# Substitutions in a nanobody against an Hpt domain protein

The target is an Hpt domain protein from Planctomycetaceae: MAHGVQTDHSFAASQAPVRSAFADDPDFAELVEFFVESMPERQDVMRNSFAAGDYDSLRVTAHQLKGAGGGYGFDSVSERAALLEQLCSEGGPHEIMAAMQDLLNYLDRVRA

The starting nanobody, numbered sequentially along its chain: EVQLVESGGGLVQAGGSLRLSCVASGITVSTLPVAWYRQPPGNERDWVATIVGSKVLYADSVKGRFTVSRDNAKNTLYLQMNSLEPEDTATYYCWDIRRDIWGQGTLVTVSS

Modelled complex:
Amino acid sequence: MAHGVQTDHSFAASQAPVRSAFADDPDFAELVEFFVESMPERQDVMRNSFAAGDYDSLRVTAHQLKGAGGGYGFDSVSERAALLEQLCSEGGPHEIMAAMQDLLNYLDRVRA
Amino acid sequence: EVQLVESGGGLVQAGGSLRLSCVASGITVSTLPVAWYRQPPGNERDWVATIVGSKVLYADSVKGRFTVSRDNAKNTLYLQMNSLEPEDTATYYCWDIRRDIWGQGTLVTVSS
Repeated sequence: MAHGVQTDHSFAASQAPVRSAFADDPDFAELVEFFVESMPERQDVMRNSFAAGDYDSLRVTAHQLKGAGGGYGFDSVSERAALLEQLCSEGGPHEIMAAMQDLLNYLDRVRA
Repeated sequence: EVQLVESGGGLVQAGGSLRLSCVASGITVSTLPVAWYRQPPGNERDWVATIVGSKVLYADSVKGRFTVSRDNAKNTLYLQMNSLEPEDTATYYCWDIRRDIWGQGTLVTVSS
């Protein structure tokens, strides 16, 4: 039986794990874990929305991440999500893709 | 029955101050992880601040102007809002993160 090492998606992609500002509170850790477990689905929604040219759905997902990031203590997630949200309304596809890819890569580093 | 009740909202001139209260019943506020959110008219909820234990995070838009505190004797959390601006106009909510319980909200209107 293979035991997985917590090295999600390689050391090169995850040089600095991103943890909640509240990670040291054991009573909050389970809530953070719940949030982190939602990341793959949120990332899939963003990829699919962009591929379909559905920038309104992408904006909604970014807005939800912006709010949830703050609530669970991931302010760097919120900052990146805010930029993507803004660009979905005001930017062209190239800027949207660049901001989405930066956010997707950052979310790969998020840890409970 | 567990409830959160916000109060203290009202009409205030730009540059003024208000203190909002979030009174908890059925639970003890002293260890409660809580976030403050606000919903500007016609917009989605935005994160304002999160308190877990003794640690507080603030949204960049409110840092230095807003302060969260607890009053355990009154089972109340406070949001002290200083140097208010028209863009602070919103309904303000407190959120019990663990139980996923929201208060009813209290309206703050900042006039220029």

Every structure and binding outcome here is a prediction, and nothing was measured.

Round 1. I97L+R98K changes the nanobody's CDR3, where I97 touches target F28, L31 and Y72, and R98 contacts L31 and hydrogen-bonds to the D27 backbone. The variant ranks worse, so the starting design remains the running best. No reliable binding geometry emerges, leaving the cost of these conservative substitutions unexplained.

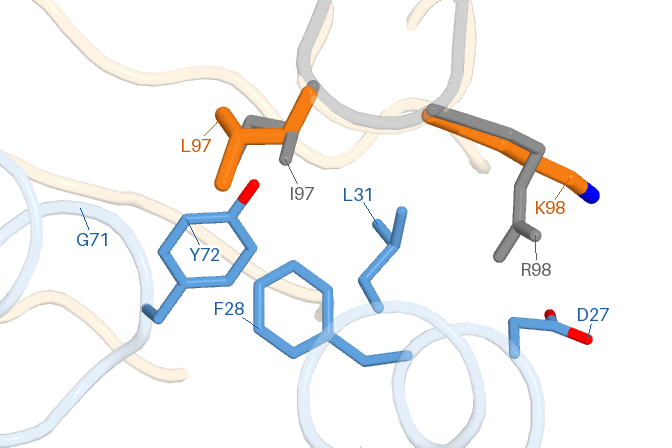
I97L+R98K near target D27, F28, L31 and Y72, with old side chains gray, new ones orange and target residues blue. These views use one predicted model apiece and draw its polar contacts as dashes; only those that persist from model to model count as bonds in the text.

Round 2. V52K+I97Y replaces the same isoleucine along with V52, a CDR2 residue resting against target F22, D25 and F28. Predicted binding is much weaker. The model cannot place this nanobody with confidence; a charge and a bulky ring may be awkward beside the target's hydrophobic F28.

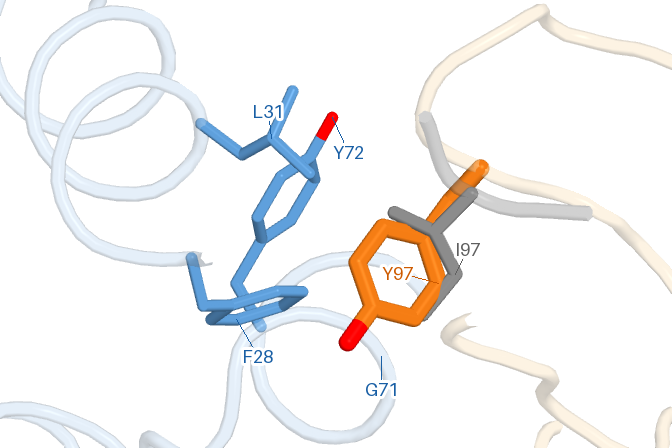
I97Y overlaid on the earlier pose, near target F28, L31 and Y72.

Round 3. L57K+I97L pairs the CDR3 leucine with a CDR2 change at L57, which touches target A21, F22 and G73. This ranks far better and becomes the running best. The nanobody shifts: K57 lies along F22 and F28 and forms a salt bridge with D25, while L97 contacts L31, G71 and Y72, adding a backbone hydrogen bond to Y72. Lysine plausibly suits aromatics bordered by an acid, having a greasy stem and a positive tip, though neither substitution is tested alone.

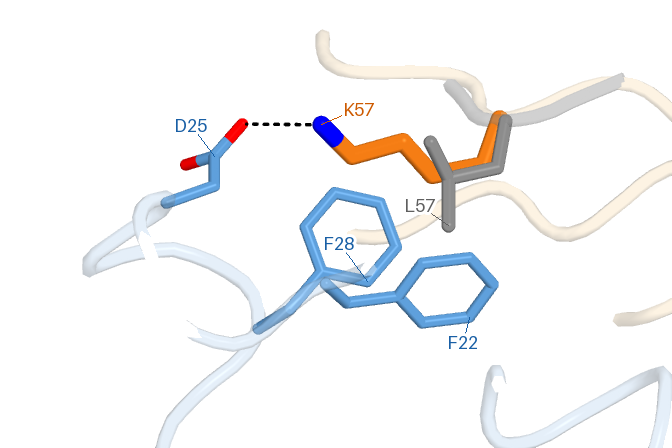
L57K with target F22, D25 and F28, the old binder overlaid on the new pose.

Round 4. V52L+K57M alters V52, now touching only target F28, and K57, the partner of D25. The pair is predicted to be very harmful and yields no dependable pose. Methionine keeps a long stem but lacks the charge, so losing the salt bridge is one possible cause.

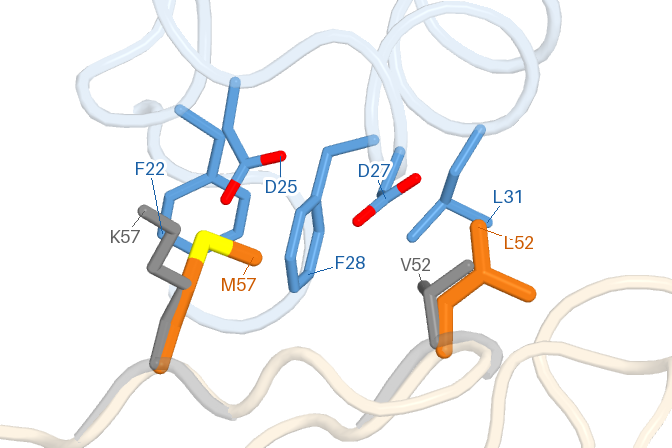
V52L+K57M overlaid on the earlier pose, near target F22, D25 and F28.

Round 5. K55T+R98K comes next. In CDR2, K55 contacts target F28 and forms salt bridges with D25 and D27; R98 now pairs with target E30. The variant is predicted to bind more tightly, and both substitutions carry forward. T55 hydrogen-bonds to D27 and still touches F28, while K98 keeps the E30 bridge and gains L31 and F34. That extra hydrophobic contact may outweigh the lost bridges. R98K also appeared in round 1, so its value may depend on its surroundings.

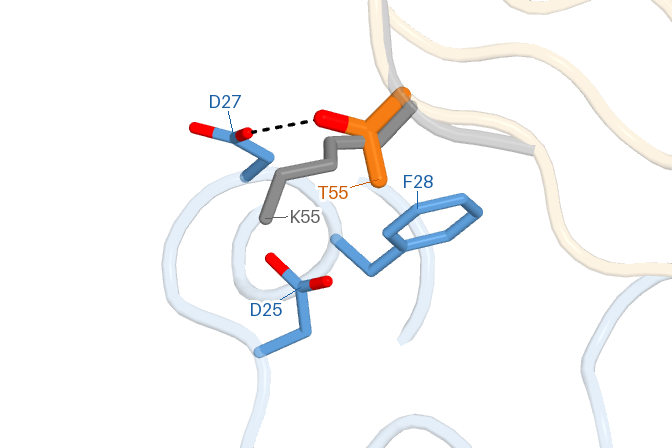
K55T with target D25, D27 and F28.

Round 6. T50I+L97M replaces CDR2's T50, which touches target F28 and hydrogen-bonds to the G71 backbone, and L97, which sits against L31, G71 and Y72. It ranks far below the running best. Both new side chains make hydrophobic contacts, but the hydrogen bonds to G71 and Y72 disappear. Those bonds probably help seat the nanobody, and isoleucine has no hydroxyl to offer.

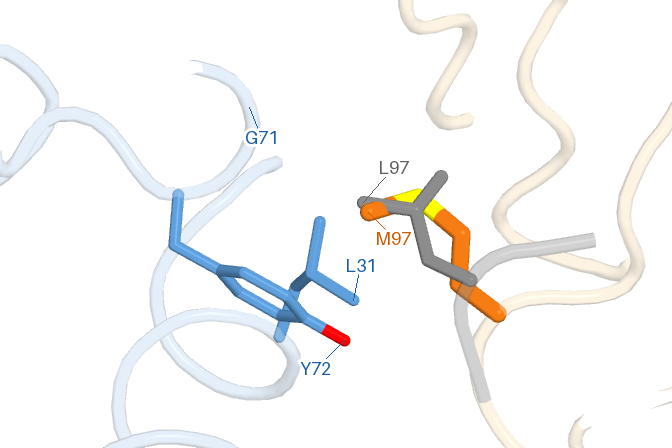
L97M with target L31, G71 and Y72.

Round 7. P33K+L97Y changes two nanobody residues that touch target L31, one in CDR1 and one in CDR3. Binding is predicted to weaken sharply. With no trustworthy pose, crowding around L31 by two larger, more polar side chains is only a guess.

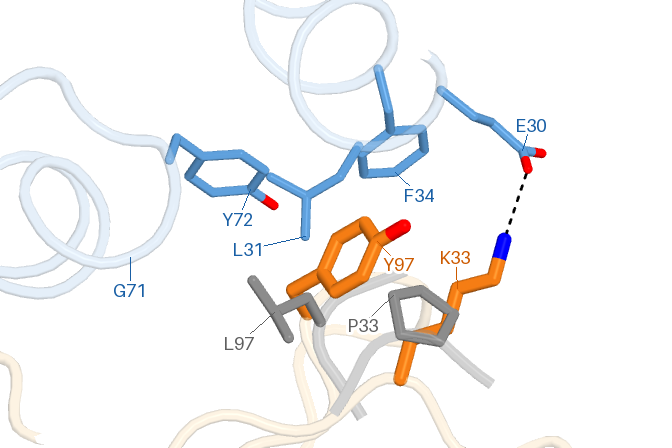
P33K+L97Y near target E30, L31, F34 and Y72.

Round 8. V52D+K57I swaps the valine on target F28 and the lysine bridging to D25. The result ranks far worse, and its placement is uncertain. Removing a positive charge and adding a negative one probably suits the target's acidic D25 and D27 poorly.

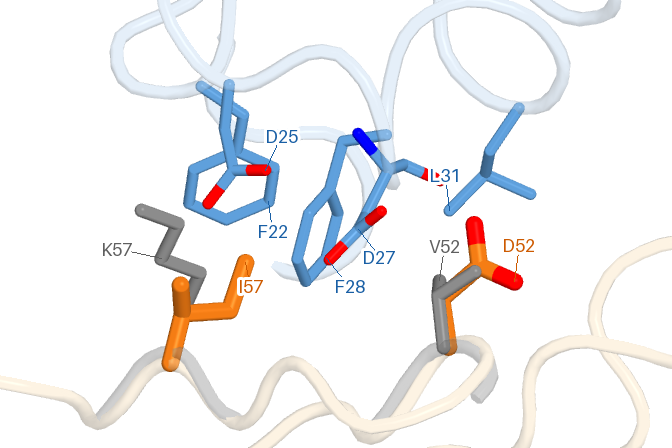
V52D+K57I overlaid on the earlier pose, near target D25, D27 and F28.

Round 9. V52I+L97F enlarges the residues facing target F28 and Y72, respectively. The combination is predicted to be strongly harmful. I52 reaches L31 as well as F28, but F97 retains only L31, and the nanobody's framework residue Y37 loses its hydrogen bond to target G71. The added bulk may push the nanobody off this glycine-rich stretch of helix.

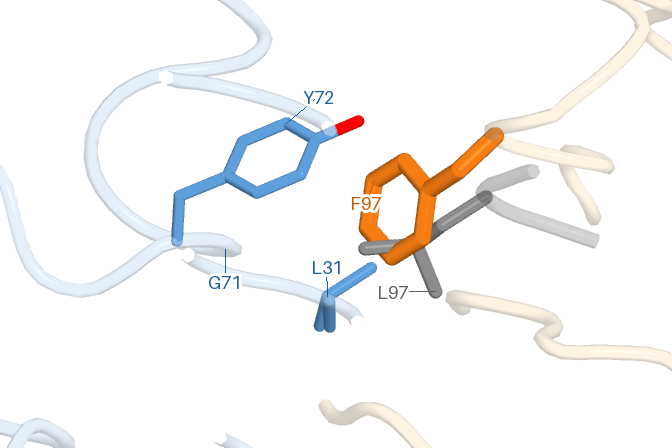
L97F with target L31, G71 and Y72.

Round 10. V52F+T55N changes two residues touching target F28, of which T55 also hydrogen-bonds to D27. This one ranks worse. F52 spreads across F28, E30 and L31, N55 turns to D25, and the nanobody's S54 takes over bonding to D27. The nanobody's K98 loses L31, but with so much gained, the contacts do not clearly explain the decline.

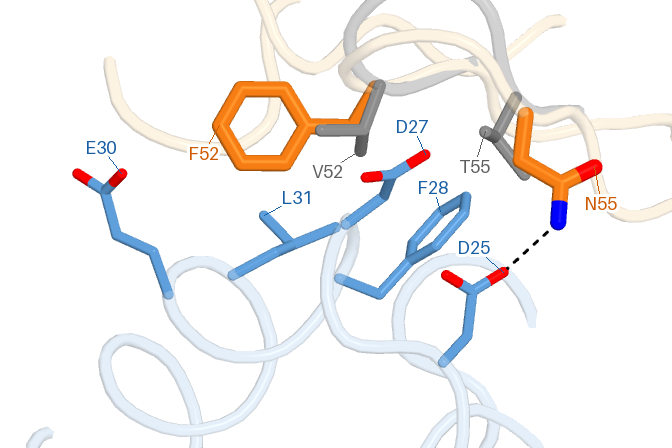
V52F+T55N with target D25, D27, F28, E30 and L31.

Round 11. P33E+L97F again replaces the proline and leucine that share target L31. The model predicts much weaker binding. E33 lands near target E30, where like charges would repel. F97 touches L31 and Y72 without the backbone hydrogen bond, and the nanobody's W95 loses target A68, so both repulsion and poor fit may contribute.

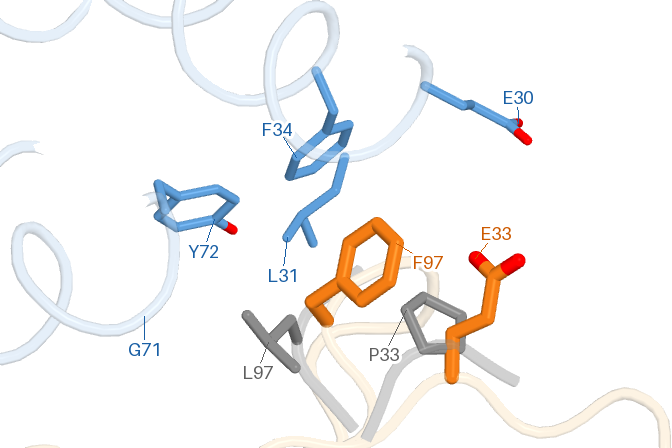
P33E+L97F with target E30, L31, G71 and Y72.

Round 12. T55P+L97T alters the residues hydrogen-bonded to target D27 and Y72. The pair ranks far worse. P55 stays against D27 and F28 but cannot donate a hydrogen bond, and T97 merely grazes L31, F34 and Y72. Threonine seems too short and polar to fill leucine's place.

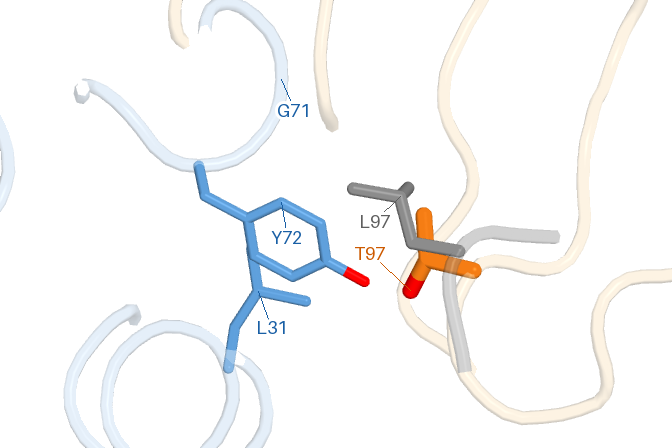
L97T with target L31, G71 and Y72.

Round 13. T50Q+V52Y changes two small CDR2 residues on target F28, including the one bonded to G71. The variant is predicted to bind far more weakly. No convincing complex forms in the model, perhaps because there is too little room for both larger side chains.

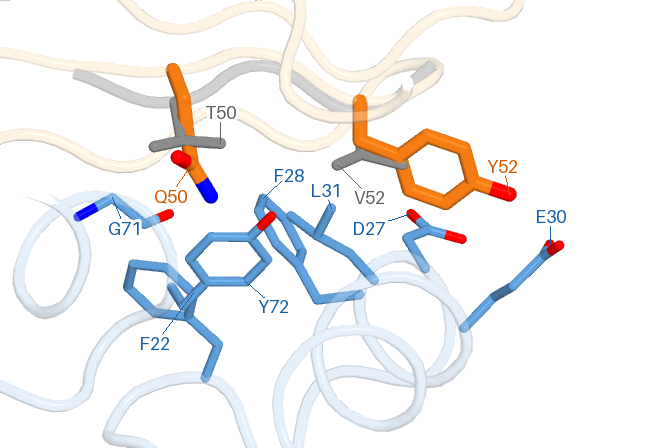
T50Q+V52Y overlaid on the earlier pose, near target F28, L31 and G71.

Round 14. T55N+L97T revisits the partners of target D27 and Y72. Its ranking is much worse. N55 hydrogen-bonds to both D25 and D27, and T97 keeps the backbone bond to Y72, but leucine's packing is gone, as is the contact between nanobody K98 and target L31. Hydrogen bonds apparently cannot replace that hydrophobic cover.

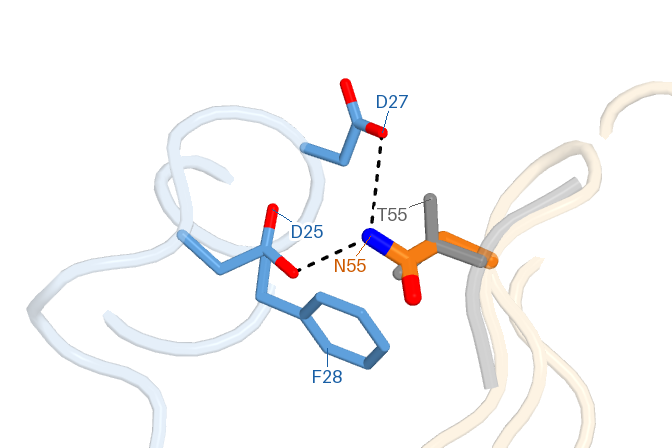
T55N with target D25, D27 and F28.

Round 15. V52I+K57F replaces the valine on target F28 and the lysine spanning F22, D25 and F28. Together they are predicted to be very harmful, and the pose is unresolved. Phenylalanine might suit the aromatic neighbors, but it cannot pair with D25.

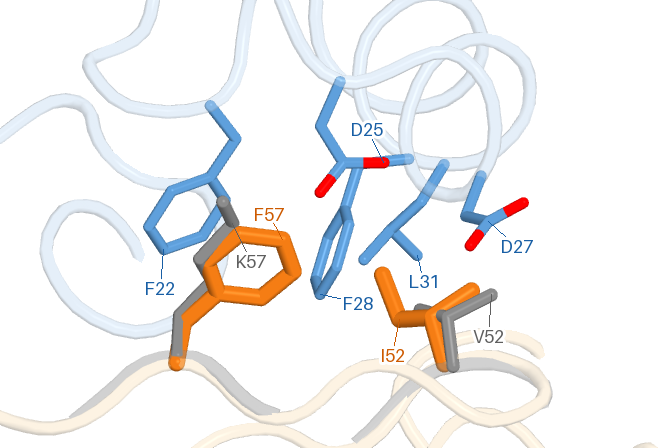
V52I+K57F overlaid on the earlier pose, near target F22, D25 and F28.

Round 16. T50I+L97F changes the residues hydrogen-bonded to target G71 and Y72. It falls far behind the running best in rank, with no reliable placement. Each substitution accompanied a lost hydrogen bond earlier, and the same may happen here.

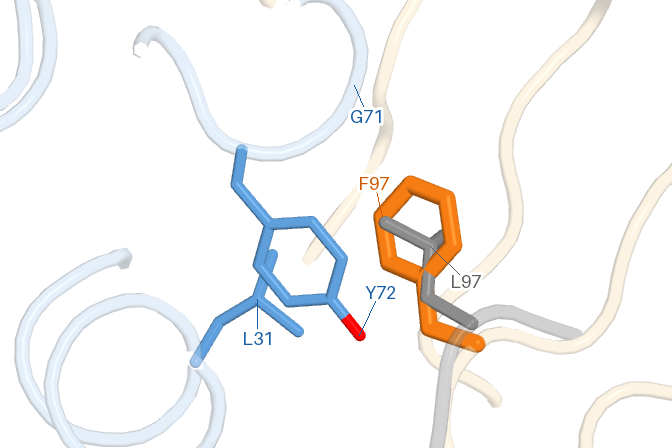
L97F overlaid on the earlier pose, near target L31, G71 and Y72.

Round 17. V52I+K57L modifies the contact with target F28 and returns the starting leucine to the position beside D25. Predicted binding is far weaker. The model settles on no clear arrangement; the missing charge is again a suspect, although I52 could share the blame.

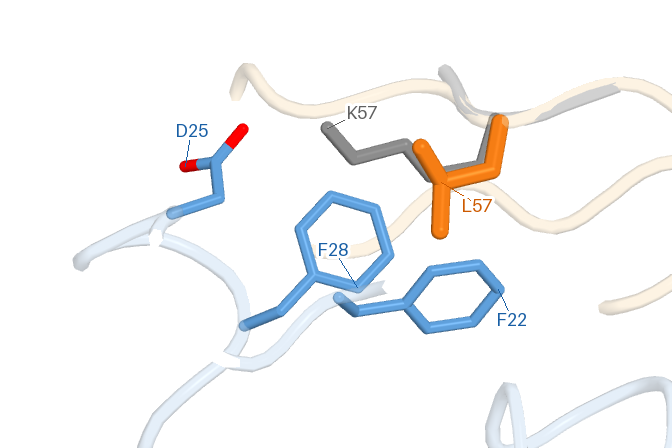
K57L overlaid on the earlier pose, near target F22, D25 and F28.

Round 18. T55S+K57L leaves V52 alone and changes the partners of target D27 and D25. This ranks far worse. The nanobody shifts, with S55 on F22 and L57 against F22, G73 and D75, and nanobody Y37 leaves target G71. L57 is back near its starting neighbors, suggesting that lysine helps hold the pose adopted in round 3.

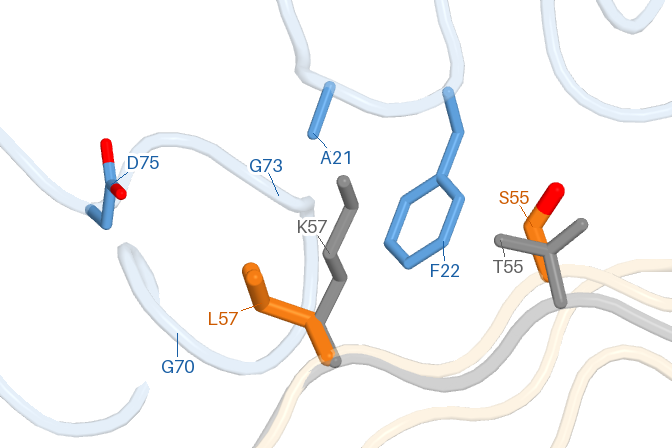
T55S+K57L with target F22, G73 and D75, the old binder overlaid on the new pose.

The best design overall comes from round 5. It carries K55T+L57K+I97L+R98K, ranks far better than the start and has a confidently predicted interface: EVQLVESGGGLVQAGGSLRLSCVASGITVSTLPVAWYRQPPGNERDWVATIVGSTVKYADSVKGRFTVSRDNAKNTLYLQMNSLEPEDTATYYCWDLKRDIWGQGTLVTVSS

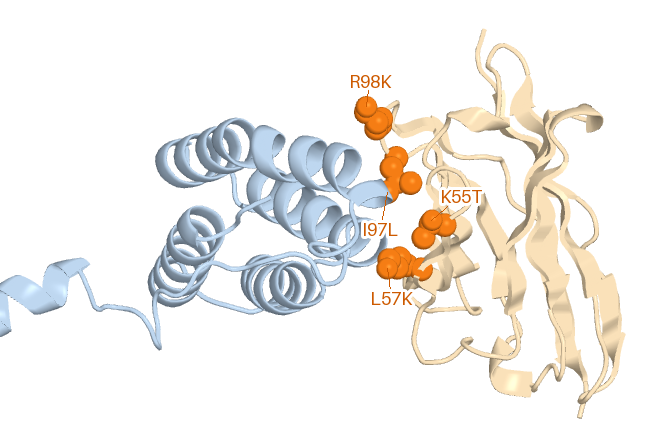
The final complex, with the target pale blue, the nanobody pale orange and substituted side chains as orange spheres.

The predictions favor a binder that covers the target's hydrophobic F22, F28, L31 and Y72 while meeting the acids beside them. Because substitutions came in pairs, individual preferences are inferences. Lysine at nanobody position 57 pairs with target D25, lysine at 98 pairs with E30, and threonine at 55 hydrogen-bonds to D27. Position 97 favors leucine, with every larger or more polar replacement belonging to a much lower-ranked variant. Compact P33, T50 and V52 fit against target L31 and F28, with T50's hydroxyl available to the G71 backbone. The nanobody's Y37, W47 and W95 cover the target helix from G67 to Y72, and its E44 pairs with target K66, though these four were never varied.

The predictions argue against removing the charge at nanobody position 57, adding acids near target D25, D27 or E30, enlarging positions 50 and 52, and giving up either the packing or the backbone hydrogen bonds around target G71 and Y72.